A protein surface that mixes charged side chains with glycine-containing loops poses a problem of desolvation: a binder must replace the water it strips from each polar group while fitting an uneven shape. The site considered here, formed by helices and adjoining loops, belongs to a helicase associated domain-containing protein from Streptomycetaceae, and the binder is an antibody Fv. All structures and binding effects described are computed, and none has been measured.

Target sequence: MERARRRERARSSQWTTTWASNLAAARQYAERGGHLDVPRSHVETIDGTAHTLGIFIANQRARRAGLAPERVAELTALGMRWG

Starting Fv: VH: QVQLQESGPGLVKPSQTLSLTCTVSAYFTTDIYQDNWIRQHPGKGLEWIGYISSSGSTNYNPSLKSRVTISRDTSKNQFSLKLSSVTAADTAVYYCARLELSKSTLSWGQGTTLTVSS VL: DIQMTQSPSSLSASVGDRVTITCRASQNIGSVLAWYQQKPGKVPKPLIYSADYLQSGVPSRFSGSGSGTDFTLTISSLQPEDVATYFCHQRFGGRGTFGAGTKLELK

Structure prediction before any mutation:
């Protein structure tokens, strides 16, 4: 129980770092345009750092079945179209 | 369910500043949204005026930008439109509308008619 | 800014007819287009979002298609209650613009 919870927290922290960065780029795009229908070639810049947002969004849409429910919910809240 | 209601004077004289307020009634979520002002001239189509986002960023129709200010009072769950130097051409029904990003379409208020007349 | 050219400006059709209304964007907007229905004296009602997704509660006779610059709203079998003005709305660039509208009347 203790070891499993520690691994889960560690995995969650790693996901949050990588996922949080991609989600922040998605949020910035969506706040500007009101949608997440991002062209595949689109790069979104946050504080001088480039994110290949179009590829990120396409990958999540293609891998929808494998996404954790909370990640589906986070992208859906930003206007992600899943179908 | 988000509900929006416009309020304002109904009649404004030329050269004055129109001031409209939209009161938003609903349970807030952590959703991201844009609060818009849109108008419809008599017998004509819809014209987007501008928005203020949930983060406070504004964006305005370039043809109106020099005369438009949109602001928010979060303590009252309100956002407002000021349109300066009005003329008869500004006579329209004015709508407030919220875009919740998760829904991808606008939720509209009932609209309020503004007439510019001497 | 992105100009939306909507056609026709008006049309008349009979109950049961297939009706099509088009919008053309002045630049590629992907699929970032919605369709609204406005009945006289009423506020606009959403029909279609993201070009081809049917809004909840909207009858299945309504459909949308297109991407890039050319978009179509279709009513497969016109009903009397579909008499309204229809508008497209783009939001690609953050500065949303509307088409001029199509007034649909019964013959």
């Amino acid at each position: 129980m203790e070891r499993a919870r520690r691994r889960e927290r560690a995995r969650s922290s790693q996901w949050t770092t990588t996922w949080a960065s991609n989600l922040a780029a998605a949020r910035q795009y969506a706040e500007r345009g009101g949608h997440l229908d991002v062209p595949r070639s689109h790069v979104e810049t946050i504080d001088g750092t480039a994110h290949t947002l179009g590829i990120f969004i396409a990958n999540q849409r293609a891998r929808r079945a494998g996404l954790a429910p909370e990640r589906v919910a986070e992208l859906t809240a930003l206007g992600m179209r899943w179908g | 369910q988000v509900q929006l209601q416009e309020s304002g004077p109904g009649l404004v004289k030329p050269s004055q500043t129109l001031s409209l307020t939209c009161t938003v009634s609903a349970y807030f979520t952590t959703d991201i949204y844009q609060d818009n002002w849109i108008r419809q001239h008599p017998g004509k189509g819809l014209e987007w005026i501008g928005y203020i986002s949930s983060s406070g960023s504004t964006n305005y129709n370039p043809s109106l930008k020099s005369r438009v200010t949109i602001s928010r009072d979060t303590s009252k769950n309100q956002f407002s439109l000021k349109l300066s130097s009005v003329t008869a051409a500004d006579t329209a029904v004015y709508y407030c509308a919220r875009l919740e990003l998760s829904k991808s379409t606008l939720s509209w208020g009932q609209g309020t008619t503004l007439t510019v007349s001497s | 800014d992105i100009q939306m050219t909507q056609s026709p400006s008006s049309l008349s059709a009979s109950v049961g007819d297939r009706v099509t209304i088009t919008c053309r964007a002045s630049q590629n907007i992907g699929s970032v287009l919605a369709w609204y229905q406005q009945k006289p004296g009423k506020v606009p009602k959403p029909l279609i979002y993201s070009a081809d997704y049917l809004q909840s509660g909207v009858p299945s006779r309504f459909s949308g298609s297109g991407s890039g610059t050319d978009f179509t709203l279709t009513i497969s079998s016109l009903q009397p209650e579909d008499v309204a003005t229809y508008f497209c709305h783009q939001r690609f660039g953050g500065r949303g613009t509307f088409g001029a509208g199509t007034k649909l009347e019964l013959k």

Binder residues are marked HC (heavy chain) or LC (light chain) and numbered sequentially along each chain, while unmarked residues belong to the target. Each variant is made from the template, the best design so far. The first template is the starting Fv, which has no reliable modelled pose on the target.

The variant combining LC Val32→Tyr and LC Tyr53→Phe ranks about level with the template, which is retained. CDR-L1 gains an aromatic ring and CDR-L2 loses a hydroxyl, but neither design is placed well enough to assign contacts.

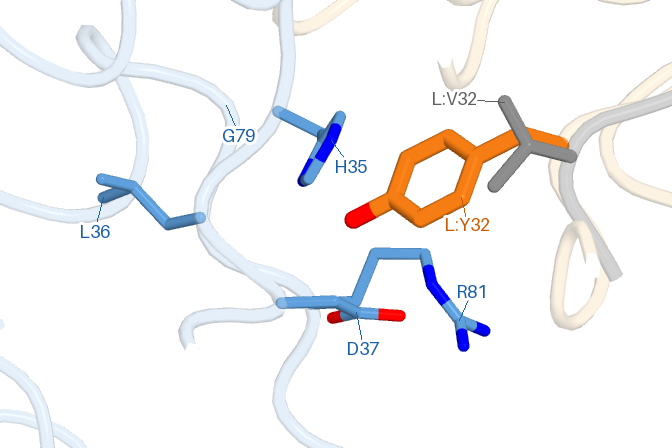
LC Val32→Tyr near His35, Asp37 and Arg81, with the old binder laid onto the new pose, the old side chain gray, the new one orange and target residues blue. Each close-up shows one of several predicted models, with close polar atoms joined by dashes; the description keeps to bonds found in a majority of the models.

HC Leu101→Trp, in CDR-H3, ranks worse. The indole is much bulkier than leucine, but with the pose still uncertain, no contact explains the decline.

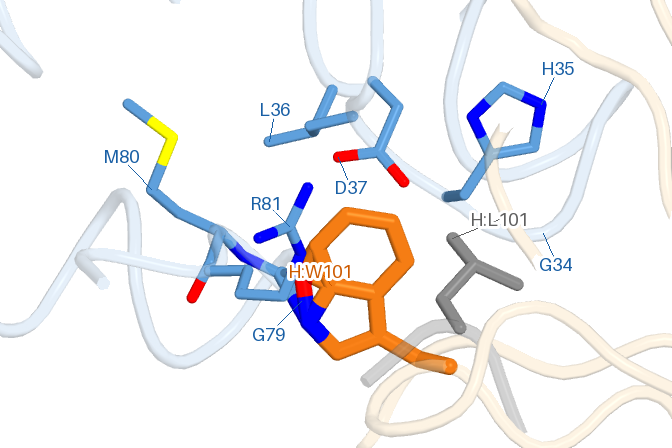
HC Leu101→Trp near Gly34, His35 and Gly79, with the old binder laid onto the new pose.

With HC Leu101→Met and LC Val32→Lys, predicted affinity is lower. Two branched hydrophobic side chains give way to a flexible thioether and a cation. The pose remains unresolved, and their effects cannot be separated.

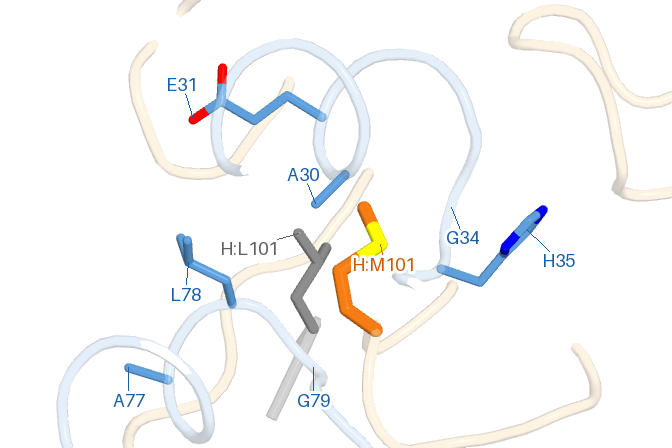
HC Leu101→Met beside Ala30, Gly34 and Leu78.

HC Ser104→Gln together with LC Gly30→Arg is predicted to strengthen binding greatly, and the variant becomes the template. A well-defined pose now appears. In CDR-H3, HC Gln104 hydrogen-bonds to the Gly34 backbone and rests against His35 and Gly79. In CDR-L1, LC Arg30 lies along Asp37 and Pro39, forming both a salt bridge with Asp37 and a hydrogen bond to its backbone. Both longer side chains plausibly reach polar groups that serine and glycine cannot, although the credit belongs to the pair.

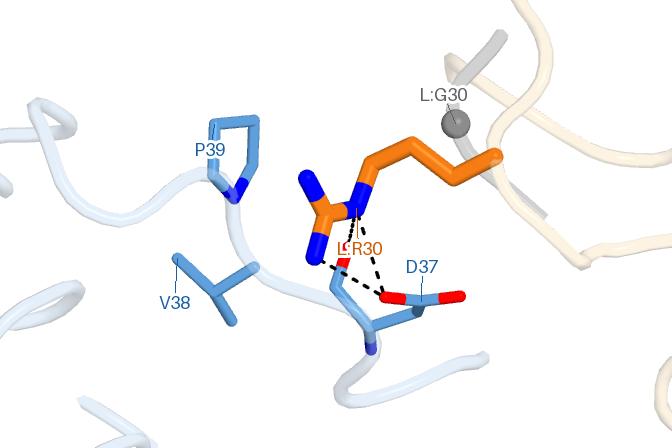
LC Gly30→Arg beside Asp37, Val38 and Pro39.

Introducing LC Arg91→Gln and LC Gly94→Asn into CDR-L3 gives a variant that ranks far worse. In the template, LC Arg91 hydrogen-bonds to the Gly34 backbone and LC Gly94 grazes Arg32 and Gly33; the variant has no dependable pose. Glutamine may be too short to keep that bond, or asparagine may disturb a turn suited to glycine.

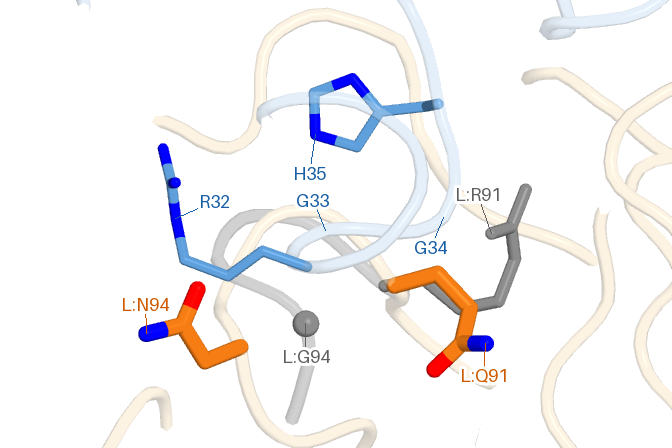
LC Arg91→Gln and LC Gly94→Asn near Arg32, Gly33, Gly34 and His35.

The pairing of HC Ser102→Leu with HC Gln104→Leu is far inferior by the score. HC Ser102 normally sits against Ala77, next to the contacts of HC Gln104, but with two leucines the Fv can no longer be placed reliably. A leucine side chain cannot hydrogen-bond to Gly34, which is one likely cost, and added bulk beside Ala77 may be another.

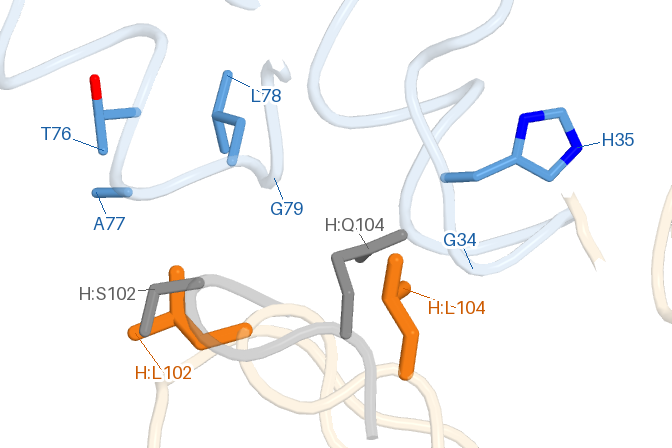
HC Gln104→Leu and HC Ser102→Leu near Gly34, His35, Ala77 and Gly79.

LC Phe92→Ser, in CDR-L3, ranks better and is carried forward. The phenyl ring lies against His35, which serine only brushes. Elsewhere, the HC Ser102 backbone gains a hydrogen bond to Arg81, while LC Arg30 loses its bond to the Asp37 backbone and LC Ser50 its packing against Arg81. The interface may settle differently, but these mixed changes do not clearly explain the gain.

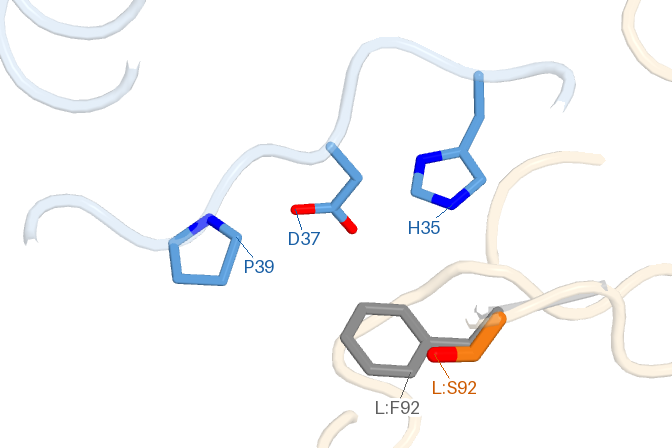
LC Phe92→Ser near His35, Asp37 and Pro39.

For HC Leu101→Ser with LC Ser31→Glu, predicted affinity is much lower. In the template, HC Leu101 fits against Ala30, Gly34 and Leu78, and the LC Ser31 backbone hydrogen-bonds to Asp37. The variant lacks a credible pose, perhaps because serine leaves a nonpolar patch uncovered, because glutamate brings like charge toward Asp37, or both.

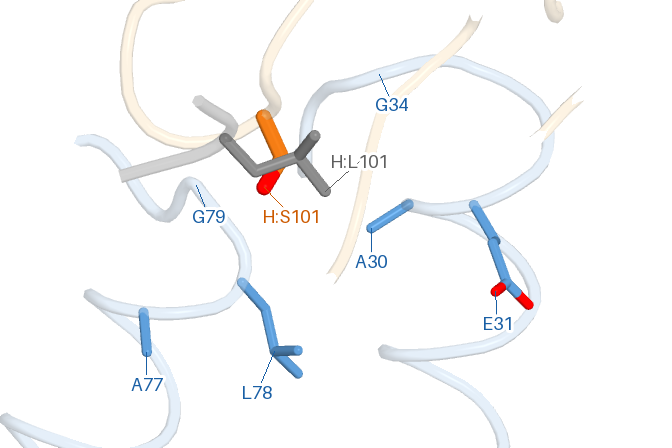
HC Leu101→Ser beside Ala30, Gly34 and Leu78.

A variant bearing HC Ile32→Leu in CDR-H1 and HC Ser102→Pro ranks far worse. Leucine keeps the contacts with Arg27 and Glu31, and proline keeps Ala77, but proline has no amide hydrogen and the backbone bond to Arg81 disappears. HC Gln104 also loses its Gly34 bond and Gly79 contact, and LC Tyr49 leaves Arg81. New contacts from HC Ser53 and HC Ser55 to Glu31 apparently fail to offset what may be a distorted CDR-H3.

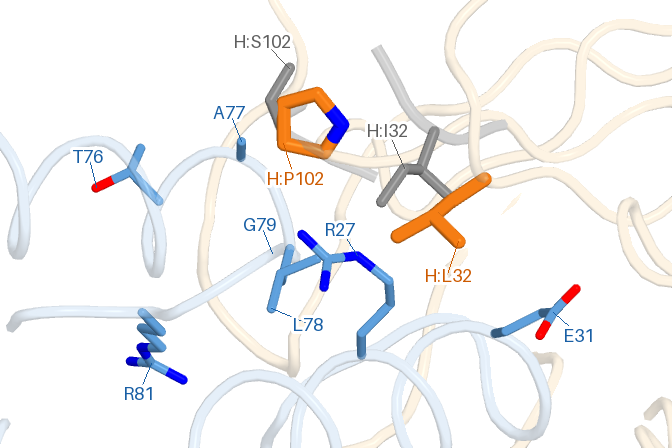
HC Ile32→Leu and HC Ser102→Pro near Arg27, Glu31, Ala77 and Arg81.

HC Ser53→Arg, in CDR-H2, is superior by the score and enters the template. Serine makes no lasting contact, whereas arginine lies against Arg32 and hydrogen-bonds to the backbones of Glu31 and Arg32. HC Tyr51 gives up its own bond to the Arg32 backbone. The exchange probably pays because a long side chain with several donors suits the carbonyls exposed at a helix end.

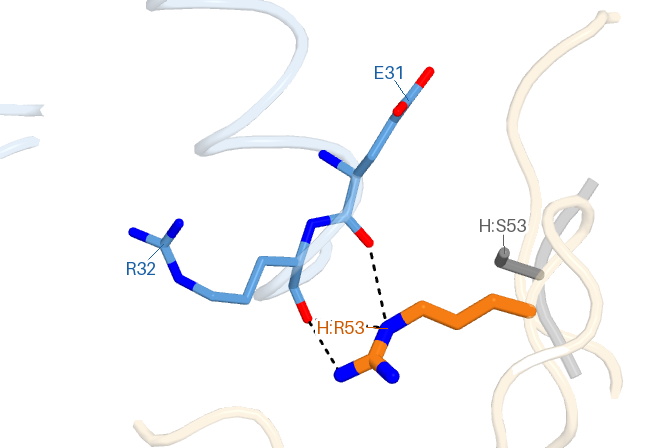
HC Ser53→Arg beside Glu31 and Arg32.

LC Tyr53→His leaves predicted affinity essentially unchanged and is not adopted. Tyrosine leans on Arg81 and hydrogen-bonds to the backbones of Trp82 and Gly83, while histidine retains only the Trp82 bond. The additional contacts therefore seem to contribute little.

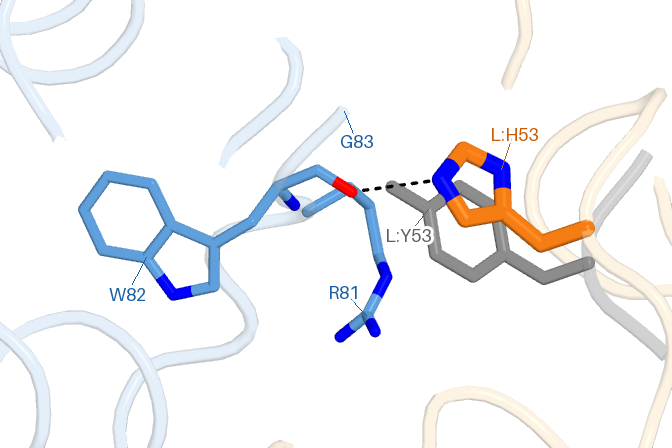
LC Tyr53→His beside Arg81, Trp82 and Gly83.

Combining HC Gln34→Glu in CDR-H1 with HC Leu101→Ser is predicted to weaken binding severely. HC Gln34 only skims the stretch from Glu31 to Gly34, whereas HC Leu101 covers Ala30, Gly34 and Leu78. The pose again becomes indeterminate. This recurrence implicates the loss of leucine without isolating it, since a new carboxylate near Glu31 could also be unfavorable.

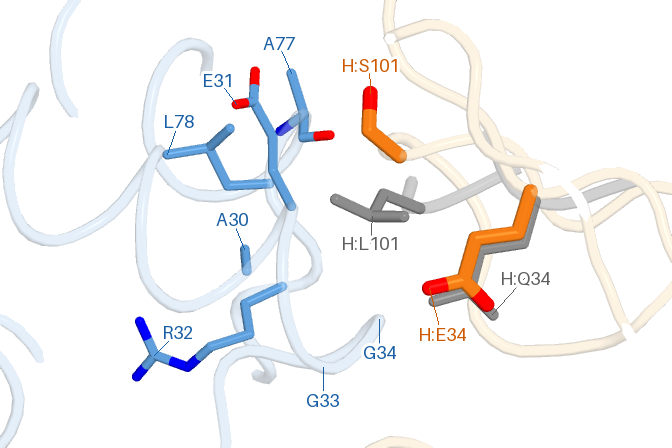
HC Leu101→Ser and HC Gln34→Glu near Ala30, Glu31, Gly34 and Leu78, with the variant laid onto the earlier design's pose.

With HC Ile32→Tyr and LC Ser92→Tyr, predicted affinity is higher, and both substitutions are kept. HC Tyr32 preserves the contacts with Arg27 and Glu31 and extends to Ala77 and Leu78, spanning two helical segments. LC Tyr92 packs against His35, replacing the hydrogen bond that the LC Ser92 backbone makes to it in the outgoing template. Broader aromatic coverage is a reasonable explanation, though the share of each ring is unknown.

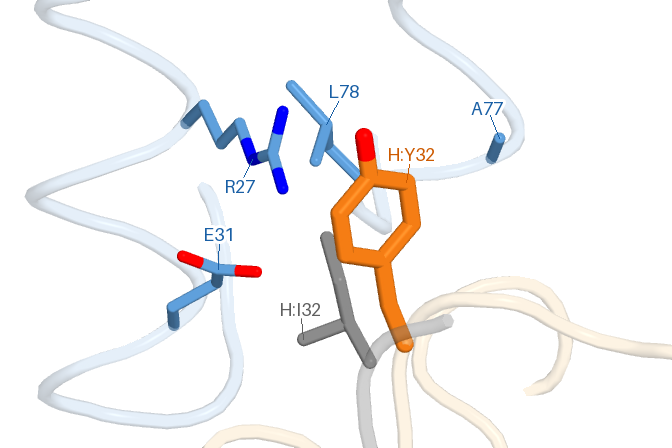
HC Ile32→Tyr near Arg27, Glu31, Ala77 and Leu78.

HC Arg53→Leu ranks far worse. Leucine touches Glu31 but cannot reproduce the hydrogen bonds to the Glu31 and Arg32 backbones. HC Gln34 and HC Tyr51 take up bonds to these same residues without rescuing the variant, which suggests that the charge, reach or packing of arginine also matters.

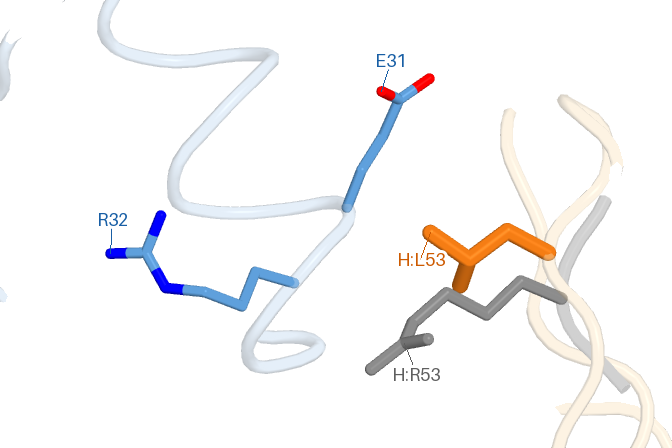
HC Arg53→Leu beside Glu31 and Arg32.

The variant with HC Ser102→Gly and LC Ser50→Asp is markedly inferior by the score. In CDR-L2, aspartate keeps the backbone hydrogen bond to Arg81 and adds packing and a salt bridge. Glycine, however, trades firm contact with Ala77 for a loose approach to Thr76, Ala77 and Gly79, and HC Gln104 disengages from Gly34, His35 and Gly79. A loosened CDR-H3 may cost more than the ion pair returns.

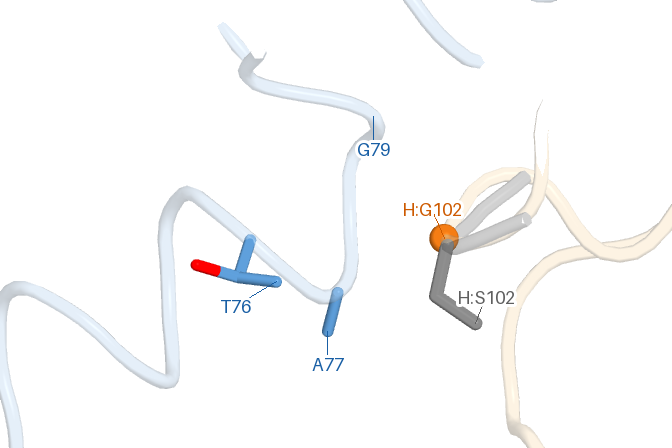
HC Ser102→Gly near Thr76, Ala77 and Gly79.

LC Val32→Tyr with LC Gly94→Thr lowers predicted affinity sharply. Tyrosine adds Arg81 to the contacts valine makes with His35 and Asp37, while threonine, like glycine, remains marginal near Gly33. HC Gln104 again loses its hold on Gly34, His35 and Gly79, so the added LC bulk may displace the neighboring HC loop.

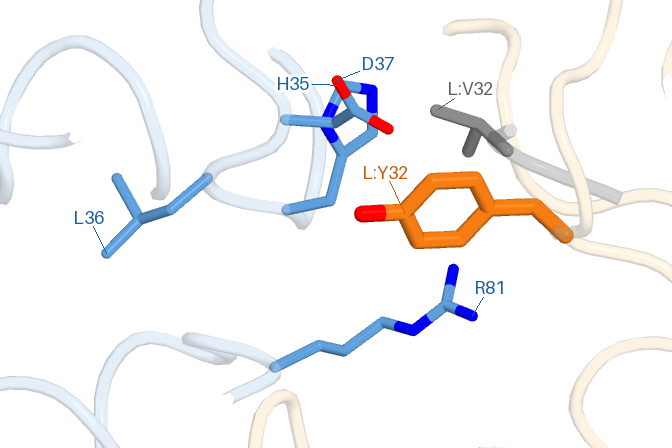
LC Val32→Tyr near His35, Leu36, Asp37 and Arg81.

The best design overall carries HC Ile32→Tyr, HC Ser53→Arg, HC Ser104→Gln, LC Gly30→Arg and LC Phe92→Tyr, the last reached by way of serine. It ranks far better than the starting Fv, and its interface is predicted with confidence.

Final Fv: VH: QVQLQESGPGLVKPSQTLSLTCTVSAYFTTDYYQDNWIRQHPGKGLEWIGYIRSSGSTNYNPSLKSRVTISRDTSKNQFSLKLSSVTAADTAVYYCARLELSKQTLSWGQGTTLTVSS VL: DIQMTQSPSSLSASVGDRVTITCRASQNIRSVLAWYQQKPGKVPKPLIYSADYLQSGVPSRFSGSGSGTDFTLTISSLQPEDVATYFCHQRYGGRGTFGAGTKLELK

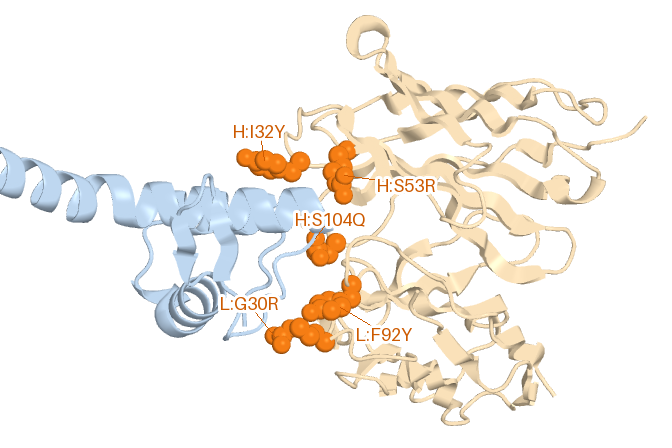
The final complex, with the target pale blue, the binder pale orange and side chains that differ from the start as orange spheres.

The predictions favor a binder that offers long hydrogen-bond donors to this target's exposed backbone: HC Arg53 at Glu31 and Arg32, HC Gln104 and LC Arg91 at Gly34, and LC Arg30 at Asp37, where it also pairs with the carboxylate. Among these polar anchors they favor a branched hydrophobe, HC Leu101, over Ala30 and Leu78, and an aromatic ring, HC Tyr32, across the helices. LC position 92 is less prescriptive, since serine and tyrosine each appear in an improved variant, and LC position 53 accepts tyrosine or histidine.

Leucine in place of the long donors is best avoided. So, on the evidence of paired substitutions, are serine at HC position 101, leucine, proline or glycine at HC position 102, and added bulk at LC positions 32 and 94. Even new contacts with Arg81 bring no net predicted benefit when HC Gln104 loses its place against Gly34.